Fitting a minibinder to a pentapeptide repeat

The surface this binder covers is a stretch of loops on a pentapeptide repeat protein from Nostocales. Aspartate and glutamate side chains lie among isoleucines, glycines and small polar residues.

Target sequence: MKADQLLKNYAAGVRDFTGVNLSEANLREADLSGIILDRAILDGANLSHANLAQASLIEADLNGANLSNADLSGSNLSGAILDGAILDGAAMDGANLSQADLTVAKLIDTNLSEADLQEASLIAANLDGADLSGADLTVADLSQANLTQADLNQTNLSGANLDGANIEGTILDENV

The starting binder, a helical design of 70 residues: MRANKKVERLLKRVVKTFLEEGVSEEVIADFLNEAYRFWDKYPEKTEEALKEFRAFIKYLVKEILEANKQ

Backbone model:
């Protein structure tokens, strides 16, 4: 499906686009709040500055997608493939990212406050300056991640793997 | 139907991460050779092949970045 057709259908009140192929689609600045894109193919798509608040993206393929400065607040991205995605400056407060693959994703200055990141893969992700306050990172794999200056206030890190992570400037930075 | 674009995007991001971390060009070249050799084992580039490929890349990323900090 092309981006123009998606936007026309959404404007007509359609919300369920489960499994749609939008690979490399240009959806920059699109208003897609509440859309259902479960298992959609969005690899390489441009969703920068899009409104995806409360969207459902369960198991969506967002490999290498550009989500910079998008509003993903309260969205459901459980099981999503976000490896190599750009999420810099995105709002993801309260999002469900449980079991998501964020390997080598860019999450600089991303708002992840109160997000569910249980069992997520964040291997070598760049979370510099991210707001992870109140997030649930139980059993998450943060090995080799850049957490410099991240806000980890009230973050649940039970069972998380922090091997090789850079924790400079966080409340975990007790290393002398 | 081919997943080659997805593989290329992931590897490009990994290479950028390796460069930011100071991984040598020789190690990066070896990484890319290993990654494509693994990917070539799956001529029918299925979703299962991509899942196996991503798992292999996660393993290599951890090993290379850990060794780079030595």
């Amino acid at each position: 499906m092309k981006a123009d057709q998606l936007l026309k259908n959404y404007a007509a009140g359609v919300r369920d686009f489960t499994g749609v192929n939008l690979s490399e689609a240009n959806l920059r600045e699109a208003d897609l709040s509440g859309i259902i894109l479960d298992r959609a193919i969005l690899d390489g798509a441009n969703l920068s500055h899009a409104n995806l608040a409360q969207a459902s993206l369960i198991e969506a393929d967002l490999n290498g997608a550009n989500l910079s400065n998008a509003d993903l607040s309260g969205s459901n991205l459980s099981g999503a493939i976000l490896d190599g995605a750009i999420l810099d400056g995105a709002a993801m407060d309260g999002a469900n990212l449980s079991q998501a693959d964020l390997t080598v994703a860019k999450l600089i200055d991303t708002n992840l406050s109160e997000a569910d990141l249980q069992e997520a893969s964040l291997i070598a992700a760049n979370l510099d300056g991210a707001d992870l306050s109140g997030a649930d990172l139980t059993v998450a794999d943060l090995s080799q991640a850049n957490l410099t200056q991240a806000d980890l206030n009230q973050t649940n890190l039970s069972g998380a793997n922090l091997d090789g992570a850079n924790i400079e400037g966080t409340i975990l930075d007790e290393n002398v | 139907m081919r997943a080659n674009k997805k593989v290329e995007r992931l590897l490009k991001r990994v290479v950028k991460t390796f460069l930011e971390e100071g991984v040598s060009e020789e190690v990066i070249a070896d990484f890319l050779n290993e990654a494509y050799r693994f990917w070539d084992k799956y001529p029918e580039k299925t979703e299962e092949a991509l899942k196996e490929f991503r798992a292999f890349i996660k393993y290599l990323v951890k090993e290379i970045l850990e060794a780079n900090k030595q």

The binder meets these loops with helices 1 and 3. Each trial makes mutations in the baseline, meaning the best binder so far. All structures and binding effects here are computed, not measured, and may be mistaken.

Problem: Does binding improve or worsen with glutamine in place of Arg13, arginine in place of Lys58, phenylalanine in place of Val61 and leucine in place of Lys69?

Solution: It is predicted to worsen greatly. Originally, Lys58 forms a salt bridge with target Asp101, and Val61 grazes target Ile123. The variant cannot be placed reliably, so its contacts offer no explanation.

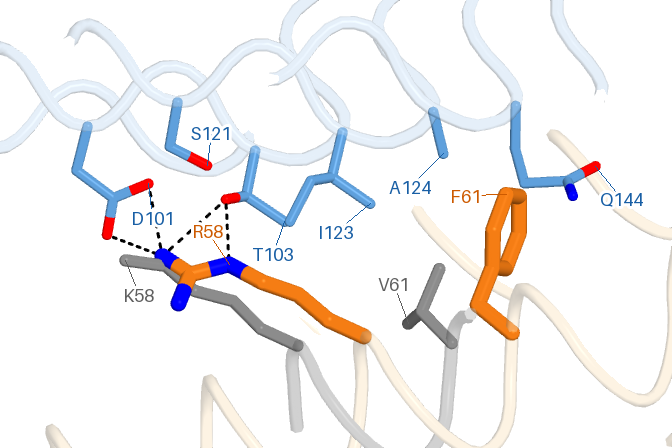
Arginine in place of Lys58 and phenylalanine in place of Val61 near target Asp101 and Ile123, with old side chains gray, new ones orange and target residues blue. Throughout, dashed lines are the polar contacts of just the one model drawn; the discussion ignores those that don't recur across predictions.

Problem: Up, down or flat: binding with threonine in place of Lys58 and proline in place of Leu65?

Solution: Far down, by prediction, with no dependable bound structure. Threonine cannot keep the salt bridge to target Asp101, and proline may distort helix 3 where Leu65 meets target Gln144.

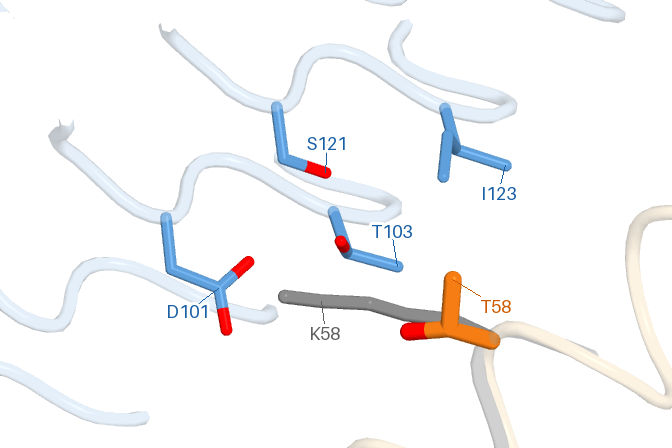
Threonine in place of Lys58, near target Asp101 and Thr103.

Problem: Would I regret ordering valine in place of Leu65 and glutamate in place of Lys69?

Solution: Probably; modelled binding gets much worse. Glutamate cannot donate Lys69's hydrogen bond to the backbone of target Gly164, which may matter, though the variant's placement is uncertain.

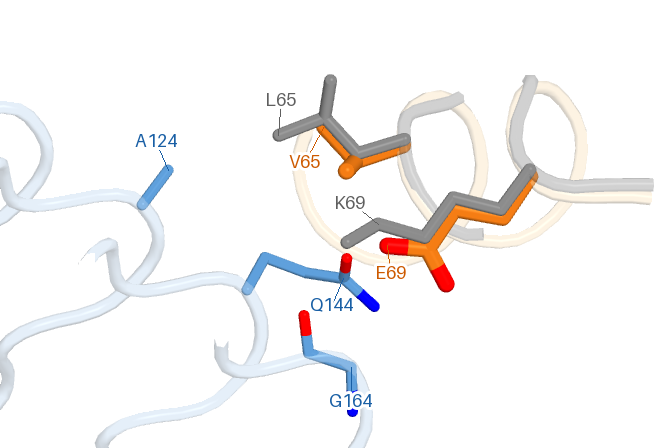
Valine in place of Leu65 and glutamate in place of Lys69, near target Gln144 and Gly164.

Problem: Would valine in place of Lys5, lysine in place of Arg13, glutamate in place of Val61 and proline in place of Leu65 tighten or loosen the grip?

Solution: Loosen it sharply, the prediction says. No trustworthy arrangement emerges. Suspects include the proline in helix 3 and the removal of Lys5's salt bridge to target Glu24.

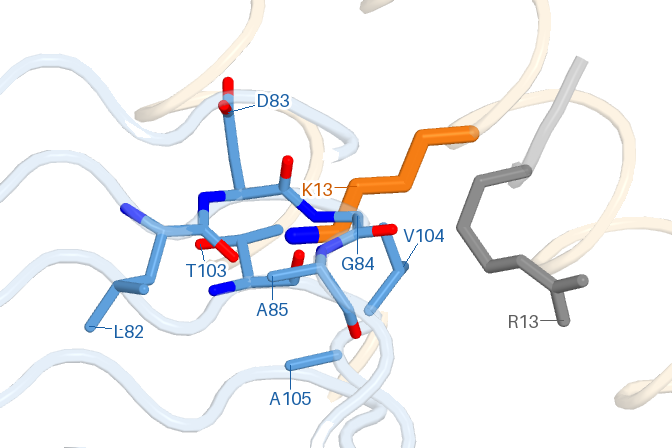
Lysine in place of Arg13, overlaid on the baseline pose near target Gly84 and Val104.

Problem: Would glutamate in place of Lys6 and isoleucine in place of Val61 help or hurt?

Solution: Help, by prediction, and both enter the baseline. The larger Ile61 rests against target Ile123, a natural hydrophobic match. Glu6 trades a salt bridge with target Asp61 for unfavorable closeness to target Asp43 and Asp61, but gains a backbone hydrogen bond with target Asn63. Binder Arg2 also engages target Ile41 and Asp43, perhaps offsetting the repulsion.

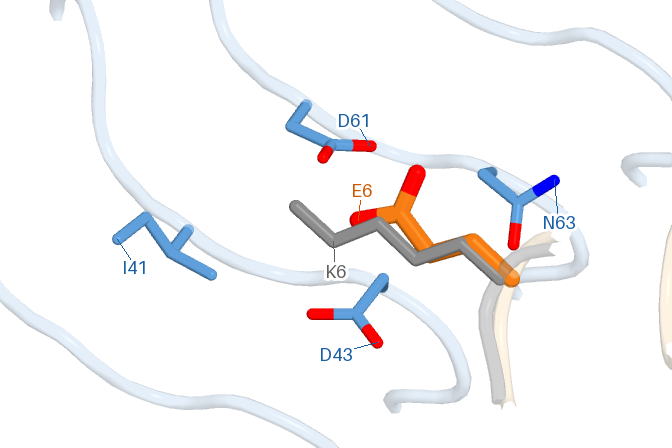
Glutamate in place of Lys6, near target Asp43, Asp61 and Asn63.

Problem: Is binding lower or higher with asparagine in place of Arg2, isoleucine in place of Glu6, glutamine in place of Arg13 and phenylalanine in place of Arg54?

Solution: Much lower, as computed. Arg2's salt bridges to target Asp43 and Asp61 vanish, as does Arg54's to target Asp83. Neutral replacements probably serve these acids poorly.

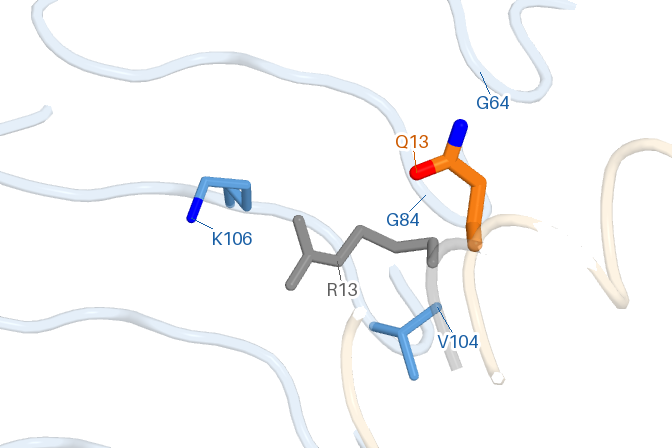
Glutamine in place of Arg13, near target Gly84, Val104 and Lys106.

Problem: Does arginine in place of both Lys58 and Lys62 improve or worsen binding?

Solution: It worsens predicted binding. Both arginines keep the salt bridges from helix 3 to target Asp101 and Asp141, so local contacts don't explain it. Farther away, binder Glu6 loses its backbone hydrogen bond.

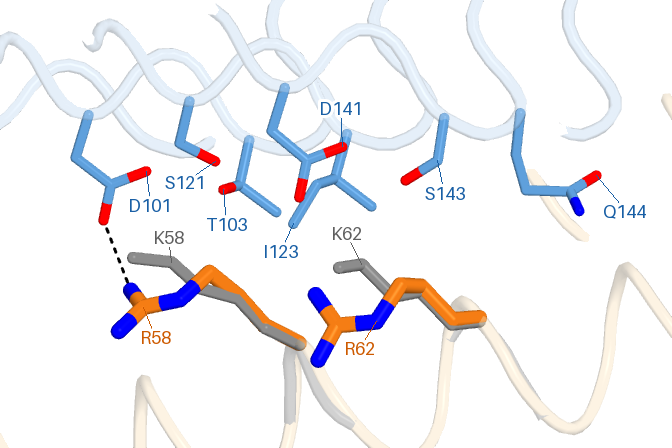
Arginine in place of Lys58 and Lys62, near target Asp101, Ile123 and Asp141.

Problem: Up, down or flat: binding with arginine in place of Lys5 and glycine in place of Lys41?

Solution: About flat in the prediction, so the baseline stands. Arg5 leaves target Glu24 for target Ser23 and Asp43, while binder Arg2 loses its bridge to that aspartate, possibly an even trade. Position 41, on helix 2, makes no lasting contact either way.

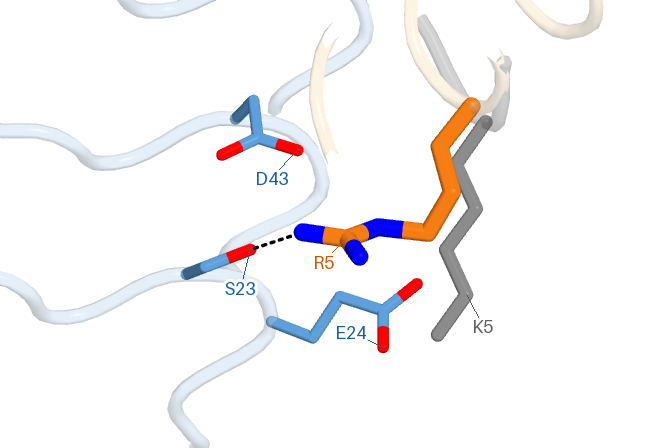
Arginine in place of Lys5, near target Ser23, Glu24 and Asp43.

Problem: Would I regret arginine in place of Lys5 and Leu10, lysine in place of Arg9 and glycine in place of Lys69?

Solution: Probably; expected binding falls steeply. Arg10 gains a salt bridge to target Asp83, but positions 5 and 69 disengage. Lys9 keeps Arg9's salt bridges without its close packing or its hydrogen bond to target Asn63, suggesting that charge alone is insufficient.

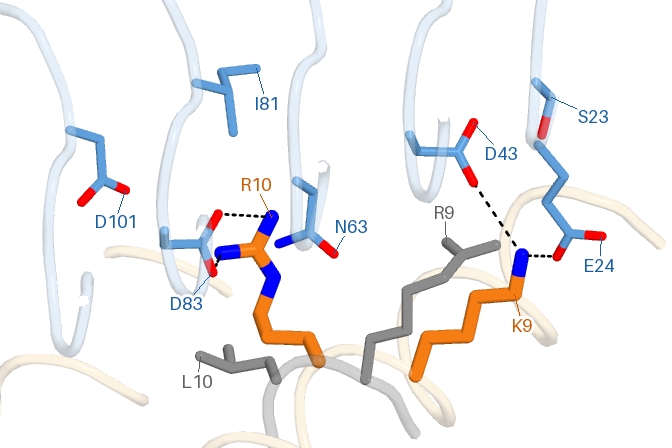
Lysine in place of Arg9 and arginine in place of Leu10, near target Glu24, Asp43 and Asp83.

Problem: Would methionine in place of Arg2, tryptophan in place of Arg9, isoleucine in place of Leu10 and glutamine in place of Arg13 tighten or loosen the grip?

Solution: Loosen it greatly, as modelled. Trp9 hydrogen-bonds to target Asn63, and Ile10 still touches target Asp83. But positions 2 and 9 surrender their salt bridges to the acidic patch, a likely cost.

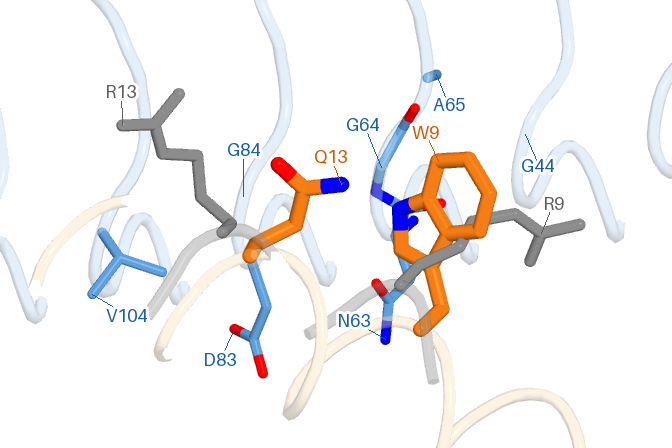
Tryptophan in place of Arg9 and glutamine in place of Arg13, near target Asn63 and Gly84.

Problem: Would histidine in place of both Arg2 and Arg13 help or hurt?

Solution: It is predicted to hurt badly. His2 loses hold of the target, and His13 meets target Gly64 and Gly84 but no longer Val104 or Lys106. Shorter and mostly uncharged, histidine seems a poor stand-in.

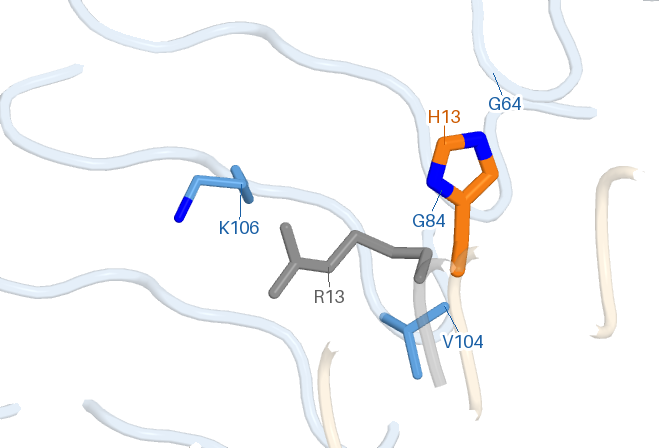
Histidine in place of Arg13, near target Gly64, Gly84 and Val104.

Problem: Is binding lower or higher with threonine in place of Arg2 and histidine in place of Ile61?

Solution: Far lower, by prediction, and the bound geometry is unresolved. Removing Arg2's charge and putting a polar ring beside target Ile123 could both contribute.

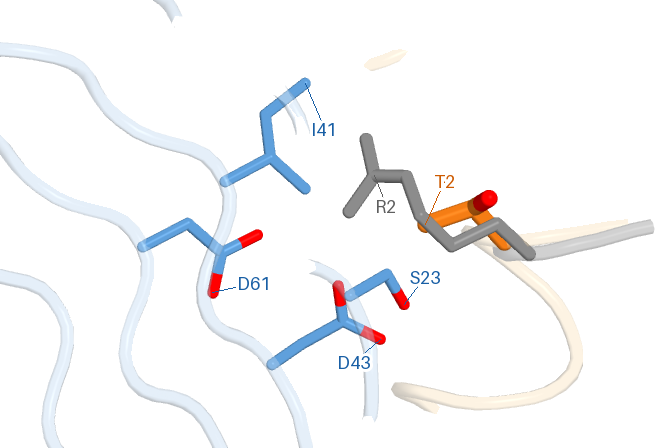
Threonine in place of Arg2, overlaid on the baseline pose near target Asp43 and Asp61.

Problem: Does binding improve or worsen with asparagine in place of Lys5 and serine in place of Arg9?

Solution: Computed binding worsens greatly. Both original residues pair with target Glu24, whereas Asn5 falls out of contact and Ser9 only brushes target Asn63 and Gly64. These side chains apparently lack the reach and charge.

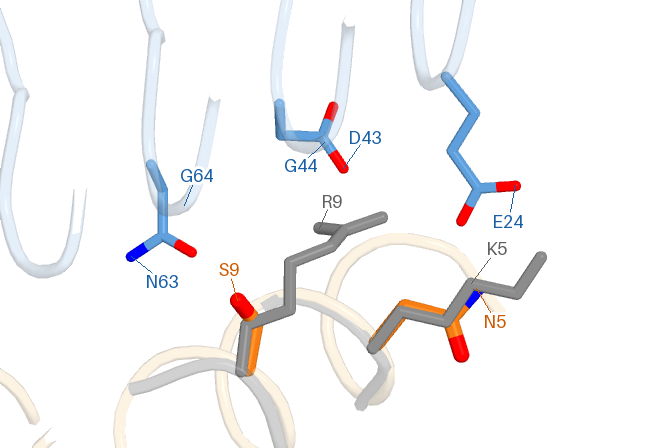
Asparagine in place of Lys5 and serine in place of Arg9, near target Glu24 and Asp43.

Problem: Up, down or flat: binding with tyrosine in place of Arg13 and arginine in place of Glu66?

Solution: Far down, as modelled. Arg66 finds a salt bridge with target Asp163, but Tyr13 gives up target Val104 and Lys106, and binder Arg2 releases target Asp43. The losses seem to outweigh the gain.

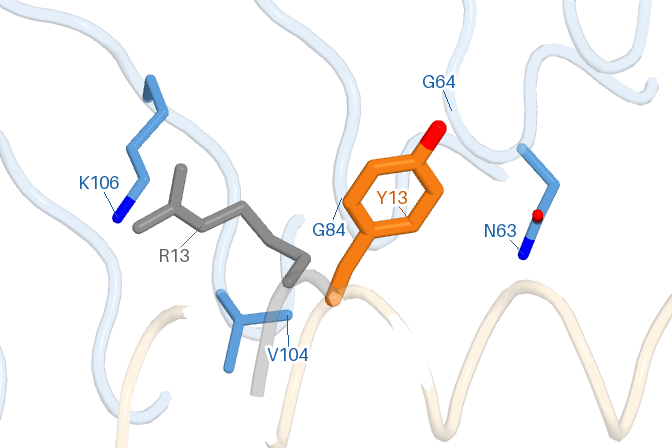
Tyrosine in place of Arg13, near target Gly64, Gly84 and Val104.

Problem: Would I regret ordering arginine in place of Lys58 and lysine in place of Leu65?

Solution: Probably; predicted binding is much weaker. Flexible, charged lysine may not reproduce leucine's fit against target Gln144, but without a credible complex the cause stays open.

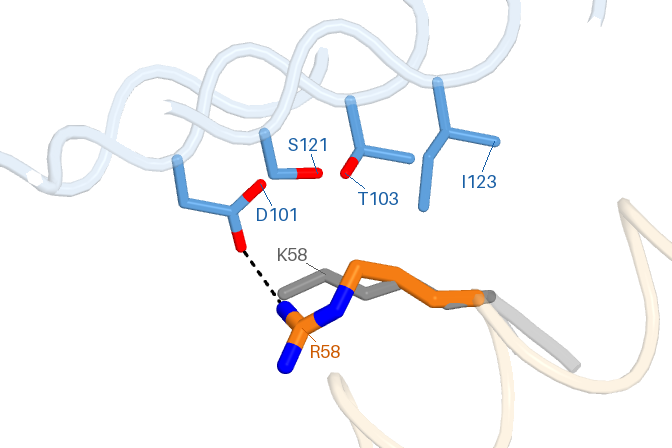
Arginine in place of Lys58, near target Asp101 and Ile123.

Problem: Would arginine in place of Lys5, isoleucine in place of Glu6 and Leu65, and glutamate in place of Arg13 tighten or loosen the grip?

Solution: Loosen it, the computation suggests. Ile6 removes the repulsion with the target's aspartates, and Ile65 still meets target Gln144. Glu13, however, loses target Val104 and Lys106, which may explain the decline.

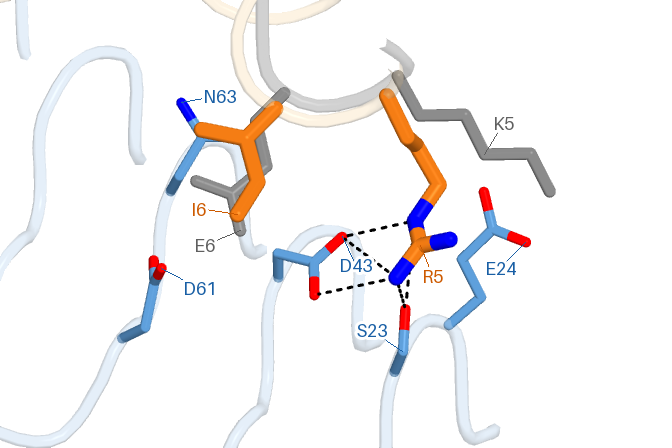
Arginine in place of Lys5 and isoleucine in place of Glu6, near target Ser23, Asp43 and Asn63.

Problem: Would serine in place of Met1, valine in place of Thr17, phenylalanine in place of Tyr42 and histidine in place of Asn68 help or hurt?

Solution: They are predicted to help, and all are kept. Only Val17, on helix 1, contacts the target steadily, nestling against target Val104, which threonine merely skims. Swapping a hydroxyl for a methyl plausibly suits that nonpolar neighbor, though no variant isolates it. Binder Arg13 also gains a hydrogen bond to the same valine's backbone, while binder Arg54 loses its salt bridge.

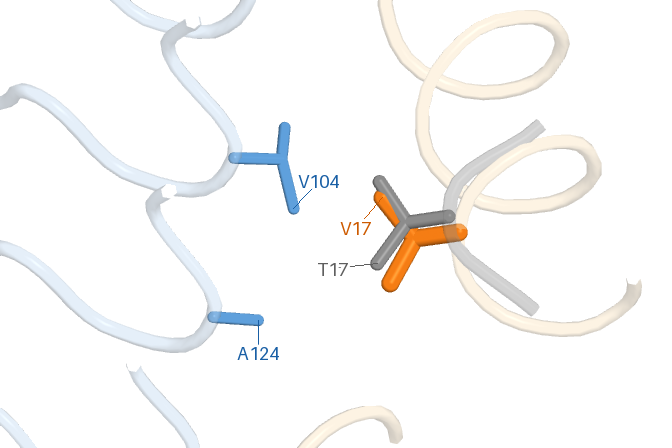
Valine in place of Thr17, near target Val104 and Ala124.

This is the best design overall, predicted to bind far better than the start. It carries Ser1, Glu6, Val17, Phe42, Ile61 and His68.

Final sequence: SRANKEVERLLKRVVKVFLEEGVSEEVIADFLNEAYRFWDKFPEKTEEALKEFRAFIKYLIKEILEAHKQ

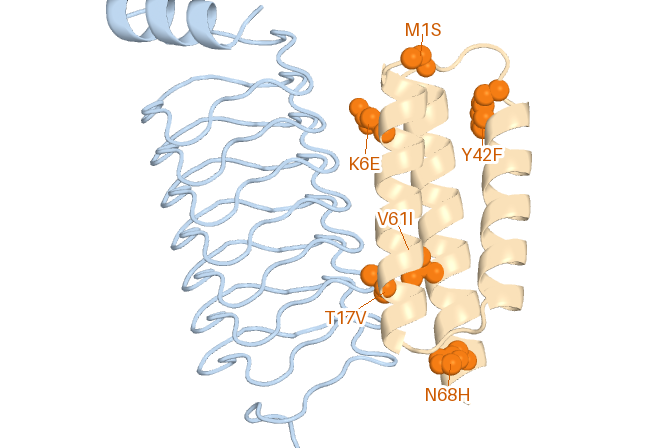
The final complex, with the target pale blue, the binder pale orange and side chains that differ from the start as orange spheres.

On helix 1, the predictions favor long, positive side chains facing target Glu24, Asp43 and Asp61: Arg2, Arg9, and lysine or perhaps arginine at position 5. They also favor Arg13 and the small hydrophobic Val14 and Val17 around target Val104. On helix 3, they favor Lys58 and Lys62 for target Asp101 and Asp141, Ile61 for target Ile123, Leu65 for target Gln144, and Lys69 for the backbone of target Gly164.

Since mutations always come in groups here, these preferences are inferences. The predictions argue against replacing binder Arg2, Arg9, Arg13 or Leu65, putting proline in helix 3, or assuming that lysine and arginine are interchangeable.